# Designing a minibinder against a tsetse fly globin domain

The target was a globin-family protein from the tsetse fly, Glossina, and the sequence used may represent just one domain of it. The site was a mostly helical surface mixing aromatic and aliphatic side chains with charged ones.

Target sequence: MIDSGIEYPKPLPKLNLENVSNEMGFTPLEIVALQNIWRLFKKRFKYHSMQIFLAFFNQNHKLIERFRLPSGKFQLNYLCQHSEKMLLLYENVIDKCLDNMANFHGIMADVTVNHRHYGVKYEDINLKSEHVRRYILDYFANQSSPTLVSALAKLSEHFNNRHRPKERDSKSDESEEDS

Starting binder, 94 residues: MSIKVNSREEAAEKIKEMSESGVAGELIRFFLSSDDNGKELSLEEVVELILSLSEKSNDEEMRDFAIEIRENGFEGIDVMELLILGLYALAEEE

This is the structural model for those sequences.
């Protein structure tokens, strides 16, 4: 949109093929943009996953203590597995949900029940998803486009627009957080 | 995020600098203070351990990174990737 105060009409309608949003709100080009960026992400999956993990915990230092034993030693296997799990959720959503709202709701309901499997607590999803979005836009700036920016924003909105949980599942009361 | 270096010595200096603060620093200091025999490793020994473990890893990303360094040296190497893959390599040994 142009805000110059000069009459700039909204862009003329383009062929609807590229502007037709599906039930999840994504256009076909946005789906392709997400799939393409995810393919690049996966080439250095451990690197990107740990970068996002460290950025999150640099802002939330005390949360790193959940990976520390009473001896003071880190549980490296557990820590490294957790760094990857949130991004595996992203992969599942990109693979199965971009054109299917029922699949998205199903996966997010499963996250609520099995948050340890996905490495993320439900109430932390919004914050972690924002770290993922910003990381991707920053690291892959040279491969970015207005389409990718829009697609990532819509994906983050889906994570953010989940109904707030009324309570945690009692089975997931464990002291160790998977975030 | 990405911290490129052009030599083994520059990588060691950058790792030491990064070890001084933040969550990354805590993990790096833990990494530097431990070894497989209870003795402290020099930064150069840590780099060599990372490369040796990564070459033997079950993970293609780790093997490819180590091979690139062995074949082409440290020019243009991302020291953050070196440290991150080192953490994963040590985790495989647990």
């Amino acid at each position: 949109m142009i805000d110059s105060g000069i009459e700039y009409p909204k862009p003329l309608p383009k062929l609807n093929l590229e502007n037709v949003s599906n039930e999840m709100g994504f256009t076909p080009l946005e789906i392709v943009a997400l799939q393409n960026i995810w393919r690049l992400f996966k080439k250095r999956f451990k690197y990107h996953s740990m970068q996002i993990f460290l950025a999150f915990f640099n802002q939330n230092h005390k949360l790193i203590e959940r990976f520390r034993l009473p001896s003071g030693k880190f549980q490296l296997n557990y820590l490294c597995q957790h760094s990857e799990k949130m991004l595996l959720l992203y992969e599942n959503v990109i693979d199965k949900c971009l054109d299917n709202m029922a699949n998205f709701h199903g996966i997010m309901a499963d996250v609520t029940v099995n948050h340890r499997h996905y490495g993320v607590k439900y109430e932390d999803i919004n914050l972690k998803s924002e770290h993922v979005r910003r990381y991707i836009l920053d690291y892959f700036a040279n491969q970015s486009s207005p389409t990718l920016v829009s697609a990532l924003a819509k994906l983050s909105e889906h994570f953010n627009n989940r109904h707030r949980p009324k309570e945690r599942d009692s089975k997931s009361d464990e002291s160790e957080e998977d975030s | 995020m990405s911290i490129k270096v052009n030599s083994r010595e520059e990588a060691a200096e950058k790792i030491k600098e990064m070890s001084e603060s933040g969550v990354a620093g805590e993990l790096i200091r833990f990494f530097l203070s431990s070894d497989d025999n209870g003795k402290e490793l020099s930064l150069e020994e840590v780099v060599e351990l990372i490369l040796s473990l990564s070459e033997k890893s079950n993970d293609e990303e780790m093997r490819d990174f180590a091979i690139e360094i062995r074949e082409n040296g440290f020019e243009g190497i991302d020291v953050m990737e070196l440290l991150i893959l080192g953490l994963y390599a040590l985790a495989e040994e647990e």

The binder's helix 5 lay along the target's Lys46, Tyr47, Met50 and Cys80, while its helix 2 faced the target's Phe57, Asn58, Arg68 and Phe74. Every structure here was modelled, and whether a change strengthened, weakened or maintained binding was decided by computation, not measurement. Each variant was built on the best design so far, the working design, and compared with it. All substitutions were in the binder.

## Across the binding face

The first variant combined Leu27Asn, Ile84Val and Glu94Arg, and was predicted to bind far more weakly. It could not be placed reliably on the target, so only the old contacts offered clues. Leu27 had rested against the target's Phe74 and Leu79, Ile84 against Tyr47 and Met50, and Glu94 had hydrogen-bonded to the backbone of Leu76 and Asn77. Reduced hydrophobic contact and the charge reversal were both plausible causes.

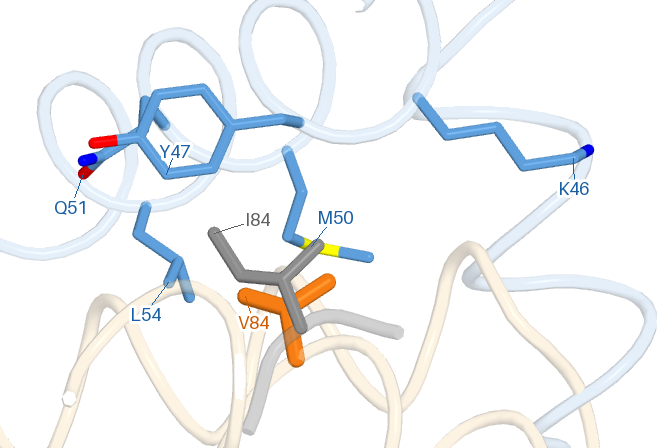
Ile84Val overlaid on the earlier pose near the target's Tyr47 and Met50, with the old side chain gray, the new one orange and target residues blue. The close-ups each come from a single predicted structure, whose polar contacts are dashed; the description keeps to bonds found in a majority of the models.

Gly22Asn, Asp59Glu and Met80Asn together were far inferior by the score. Position 22 still only grazed the target's Asn58, and position 59 stayed against Lys46. The clearest change was that Asn80 nearly lost the contact Met80 had made with the target's Tyr47 and Gln51. A short amide covers an aromatic ring poorly, which made it the likeliest culprit, though it was not tested alone.

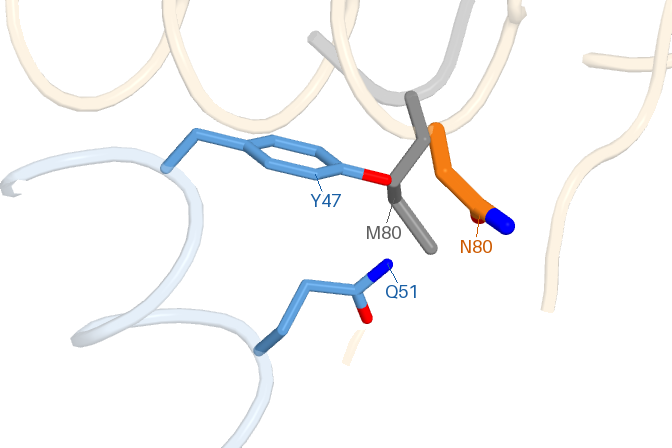
Met80Asn beside the target's Tyr47 and Gln51.

With Glu26Val, Asp59Tyr and Tyr88Trp, predicted binding was much weaker, and no dependable complex emerged. Glu26 had formed a salt bridge with the target's Arg68, and Asp59 had touched Lys46. Tyr88 had sat among the target's Lys46, Met50, Cys80 and Glu84, hydrogen-bonding to Ser83. Tryptophan may have been too bulky there, but the loss of the acids could also have mattered.

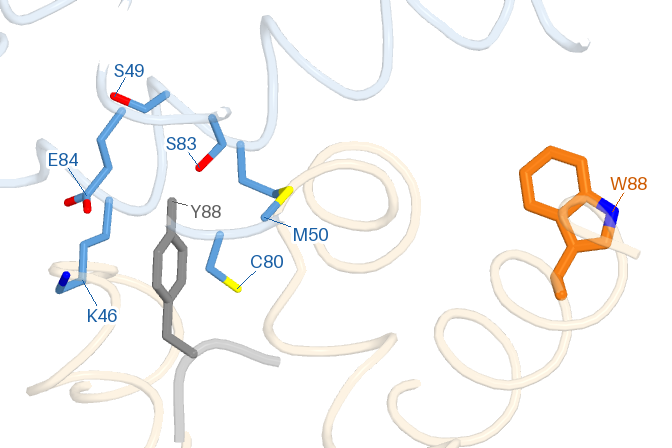
Tyr88Trp laid onto the earlier pose among the target's Lys46, Met50, Cys80, Ser83 and Glu84.

## Helix 5 and the Arg68 edge

Leu85Phe on its own was superior by the score and became the working design. Leu85, in helix 5, had leaned on the target's Lys46, whereas Phe85 only brushed Lys46 and Tyr47, so direct contact did not explain the gain. Over in helix 2, the binder's Glu26 acquired packing and a hydrogen bond with the target's His61. Perhaps the larger ring adjusted how the binder's helices sat.

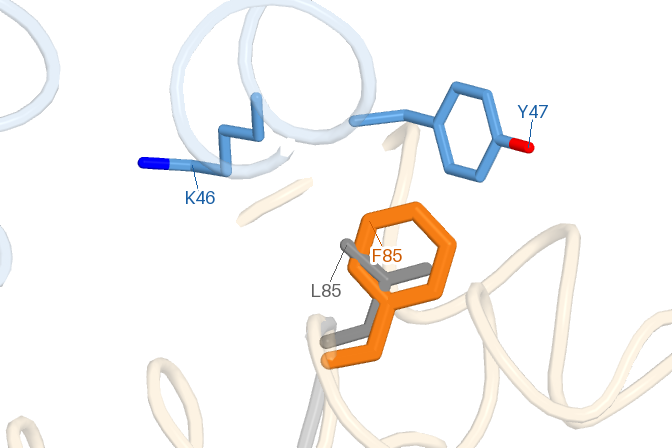
Leu85Phe near the target's Lys46 and Tyr47.

Glu26Leu, also made alone, was predicted to bind more weakly. Leucine reached the target's Phe74 and removed a like-charge approach to Glu65, but gave up the Arg68 salt bridge and the His61 hydrogen bond. The binder's Glu61 also lost some of its hold around the target's Lys46 and Tyr47. In this background, the new hydrophobic contact apparently did not repay the polar ones.

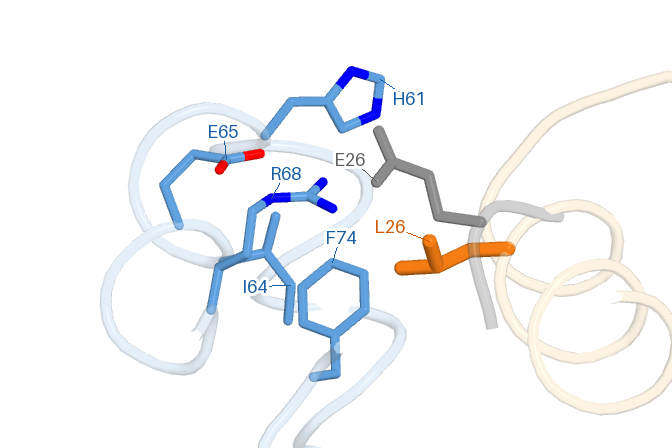
Glu26Leu with the target's His61, Glu65, Arg68 and Phe74.

The single substitution Tyr88Leu was inferior by the score. Leucine still met the target's Lys46, Met50 and Cys80, but could not make the hydrogen bonds to Ser83 and Glu84 that tyrosine had in the working design. Backbone hydrogen bonds involving the binder's Met1 and Glu61 disappeared too. A small branched side chain probably filled this space less well than a flat ring.

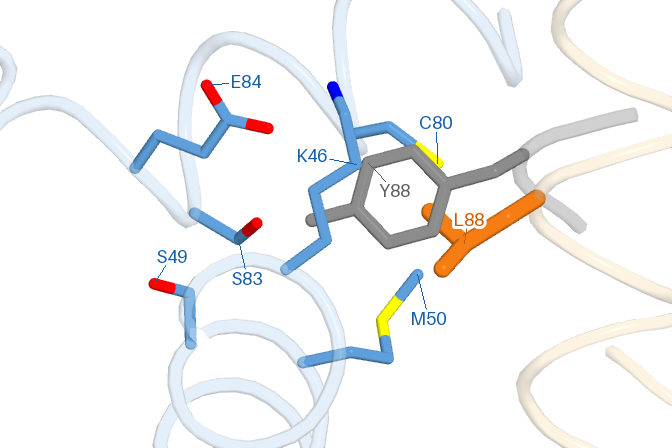
Tyr88Leu among the target's Lys46, Met50, Cys80, Ser83 and Glu84.

Combining Glu26Gln, Glu81Pro and Leu87Ile gave a design expected to bind much more weakly, with no trustworthy placement. Glu26 and Glu81 had paired with the target's Arg68 and Arg44 respectively, and Leu87 had touched Met50. Besides removing both charges, the variant put proline into helix 5, where its lack of a backbone NH could have disturbed the helix.

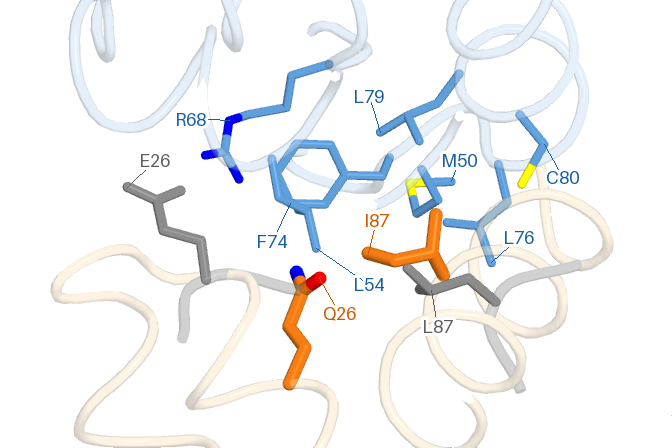
Glu26Gln and Leu87Ile superimposed on the earlier pose, with the target's Met50, Arg68 and Phe74.

Ala24Leu, Ala91Ser and Glu94Tyr left the score about level, so the working design stayed. Leu24 made fuller contact with the target's Leu54 than alanine had, and Ser91 remained against Leu76 and Cys80. Tyr94, however, lost the hydrogen bonds to the backbone of the target's Leu76 and Asn77. Gains and losses may have cancelled, or each may have been small.

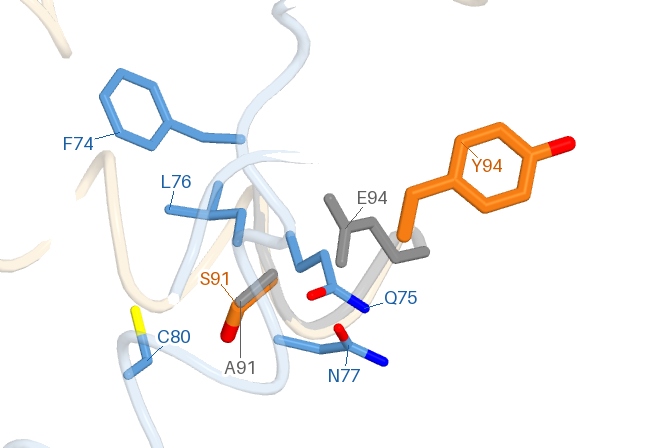
Ala91Ser and Glu94Tyr near the target's Leu76, Asn77 and Cys80.

## The Tyr47 patch and the surfaces beside it

The variant carrying Asp78Glu, Glu81Arg and Ile84Arg was far inferior by the score and had no reliable binding position. All three original residues had contacted the target's Tyr47, with Asp78 hydrogen-bonding to it and Glu81 also pairing with Arg44. Arginines near the target's Arg44 and Lys46 would invite repulsion, and the one at 84 replaced a hydrophobic contact as well.

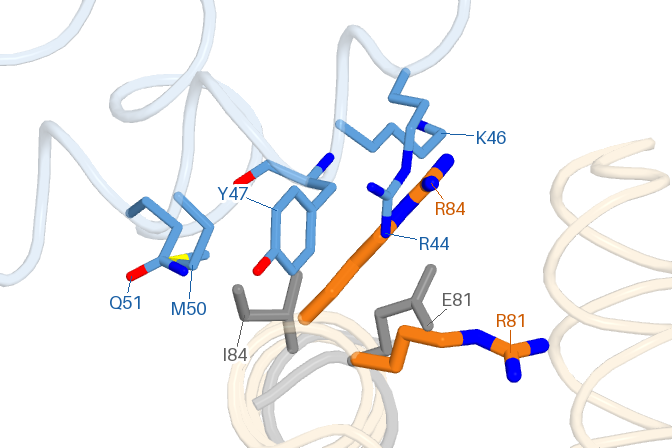
Ile84Arg and Glu81Arg placed on the earlier pose near the target's Arg44, Lys46, Tyr47 and Met50.

Asp78Val alone was predicted to bind far more weakly. Asp78, in the loop before helix 5, had lain against the target's Tyr47 and hydrogen-bonded to it, and with valine the model found no convincing complex. Valine cannot make that side-chain bond and offers no charge to the nearby Arg44. Aspartate might also have helped shape the loop.

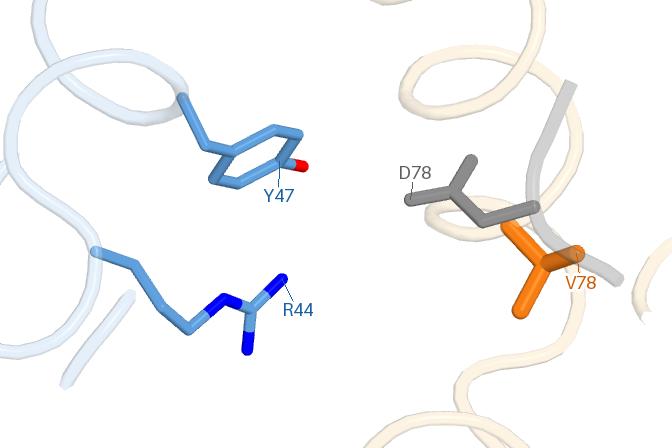
Asp78Val beside the target's Arg44 and Tyr47.

Met1Ile, Phe30Ala and Tyr88Ile together were inferior by the score. Ile1 lost the backbone hydrogen bond to the target's Gln51. Ala30 kept Phe74 but no longer reached Lys73 or Leu76, and Ile88 retained only Lys46. The thinning of contact at 88 agreed with the Tyr88Leu result, although any of the three could have contributed.

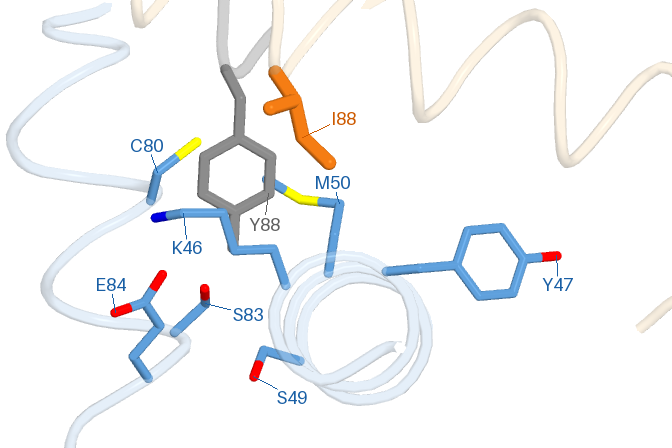
Tyr88Ile with the target's Lys46, Met50, Cys80, Ser83 and Glu84.

Predicted binding was much weaker after the lone substitution Val23Arg, and the binder could not be positioned with confidence. Val23, in helix 2, had nestled among the target's Phe57, Asn58, His61 and Ile64, with a backbone hydrogen bond to Asn58. That snug, partly hydrophobic spot probably had neither room for arginine nor a suitable partner for its charge.

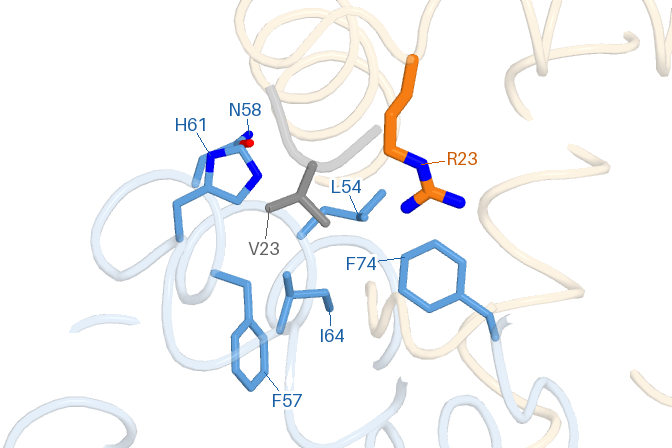
Val23Arg overlaid on the earlier pose among the target's Phe57, Asn58, His61 and Ile64.

Leu83Arg, another single change, was far inferior by the score and also gave no credible complex. Leu83, in helix 5, had only skimmed the target's Leu54, so lost contact hardly explained so large an effect. The leucine may have supported the binder's own core, or arginine may have forced a charge against a hydrophobic surface.

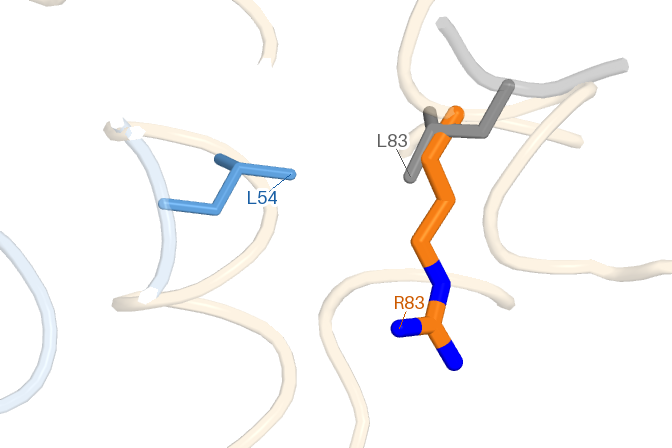
Leu83Arg laid onto the earlier pose near the target's Leu54.

Glu26Ile, Phe85Leu and Tyr88Leu were jointly predicted to bind far more weakly, leaving the placement uncertain. The variant removed the binder's polar contacts with the target's His61 and Arg68, reversed the earlier gain at 85, and repeated an unfavorable substitution at 88. These costs plausibly accumulated.

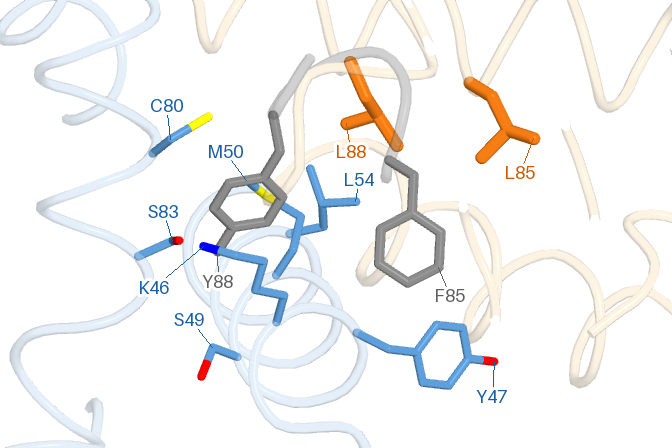
Tyr88Leu and Phe85Leu superimposed on the earlier pose near the target's Lys46, Tyr47, Met50 and Cys80.

## Around Phe74, Leu76 and Cys80

Glu26Leu, Phe30Glu and Ile67Arg together were predicted to bind more tightly, and all three entered the working design. Leu26 again traded the target's His61 and Arg68 for Phe74. This time Glu30, one helical turn away, took over the Arg68 salt bridge and hydrogen-bonded to the backbone of Phe74. Position 67, in helix 4, had no consistent target contact before or after.

Since Glu26Leu alone had been unfavorable, its companions evidently changed the balance. Relocating the acid was an attractive explanation, but an indirect effect of Arg67 could not be excluded.

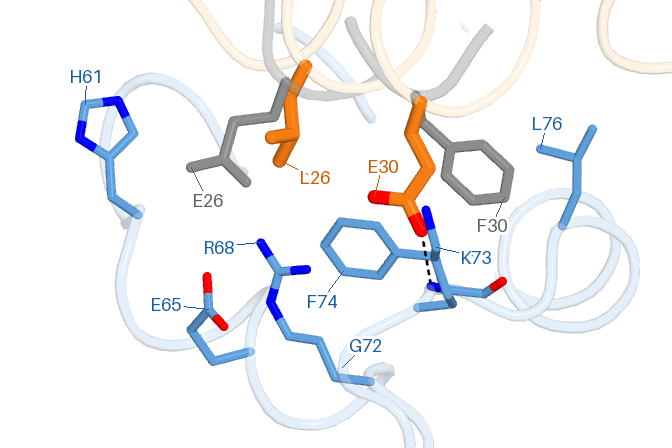
Phe30Glu and Glu26Leu with the target's His61, Arg68, Phe74 and Leu76.

Glu68Asp, Tyr88Phe and Leu90Lys made a variant that was superior by the score, and these too were carried forward. Phe88 kept tyrosine's packing against the target's Lys46, Met50, Cys80 and Glu84 while dropping the Ser83 hydrogen bond. Lys90 touched the target's Leu76 as leucine had, and the binder's position 68 remained without a lasting contact. These contacts did not account for the gain, but they suggested that the ring at 88 mattered more than its hydroxyl.

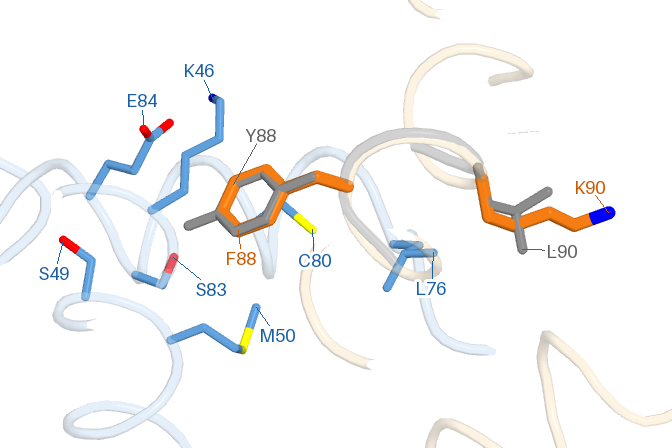
Tyr88Phe and Leu90Lys near the target's Lys46, Met50, Leu76, Cys80 and Ser83.

Glu81Tyr, Ile84Gln and Ala91Lys were expected to bind much more weakly as a set, and no well-defined complex was found. Glu81 had supplied a salt bridge to the target's Arg44, and Ile84 had covered Tyr47, Met50 and Gln51. Ala91 had fitted close against the target's Leu76, Asn77 and Cys80. Lost charge pairing, added polarity and crowding by lysine were all possible causes.

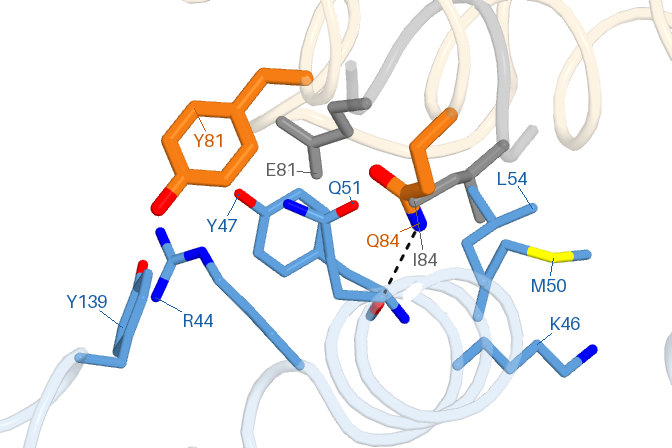
Ile84Gln and Glu81Tyr placed on the earlier pose near the target's Arg44, Tyr47, Met50 and Gln51.

Glu94Gln was essentially unchanged by the score and was not adopted. At the binder's C-terminus, glutamine kept the hydrogen bond to the backbone of the target's Leu76, but lost the one to Asn77 and the surrounding packing. As with the Glu94Tyr variant, this suggested that the terminal side chain contributed little.

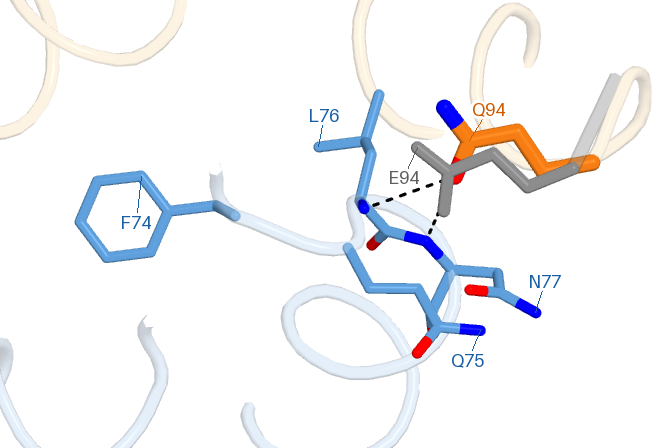
Glu94Gln beside the target's Gln75, Leu76 and Asn77.

## What the target wants from a binder

The best design overall carried Glu26Leu, Phe30Glu, Ile67Arg, Glu68Asp, Leu85Phe, Tyr88Phe and Leu90Lys. It had a confidently modelled interface and was predicted to bind far more tightly than the starting binder.

Final sequence: MSIKVNSREEAAEKIKEMSESGVAGLLIREFLSSDDNGKELSLEEVVELILSLSEKSNDEEMRDFARDIRENGFEGIDVMELLIFGLFAKAEEE

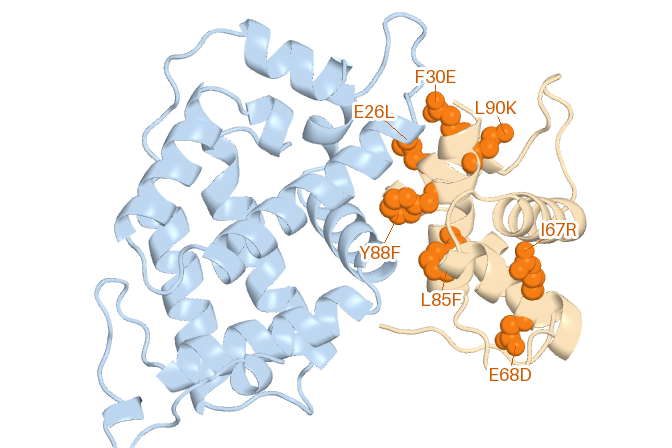
The whole final complex, with the target pale blue, the binder pale orange and side chains that differ from the start as orange spheres.

The predictions favored a compact hydrophobic residue at binder position 23, against the target's Phe57 and Ile64, and Asp78 hydrogen-bonded to the target's Tyr47. Along helix 5 they favored Leu83, Phe85 and a phenylalanine or tyrosine ring at 88. Met80, Ile84, an acid at 81 facing the target's Arg44, and a small residue at 91 also looked worth keeping, though these were only changed in combinations.

On helix 2, the predictions favored leucine at 26 against the target's Phe74 only in designs that also had Glu30 and Arg67. Glu30's backbone hydrogen bond to the target's Phe74 persisted in the final model, whereas its Arg68 salt bridge did not. Position 94 appeared fairly permissive.

The predictions argued against arginine at 23 or 83, valine at 78 and branched aliphatic residues at 88. More tentatively, they also disfavored proline within helix 5, polar replacements at 80 or 84, and positive charge facing the target's Arg44 and Lys46.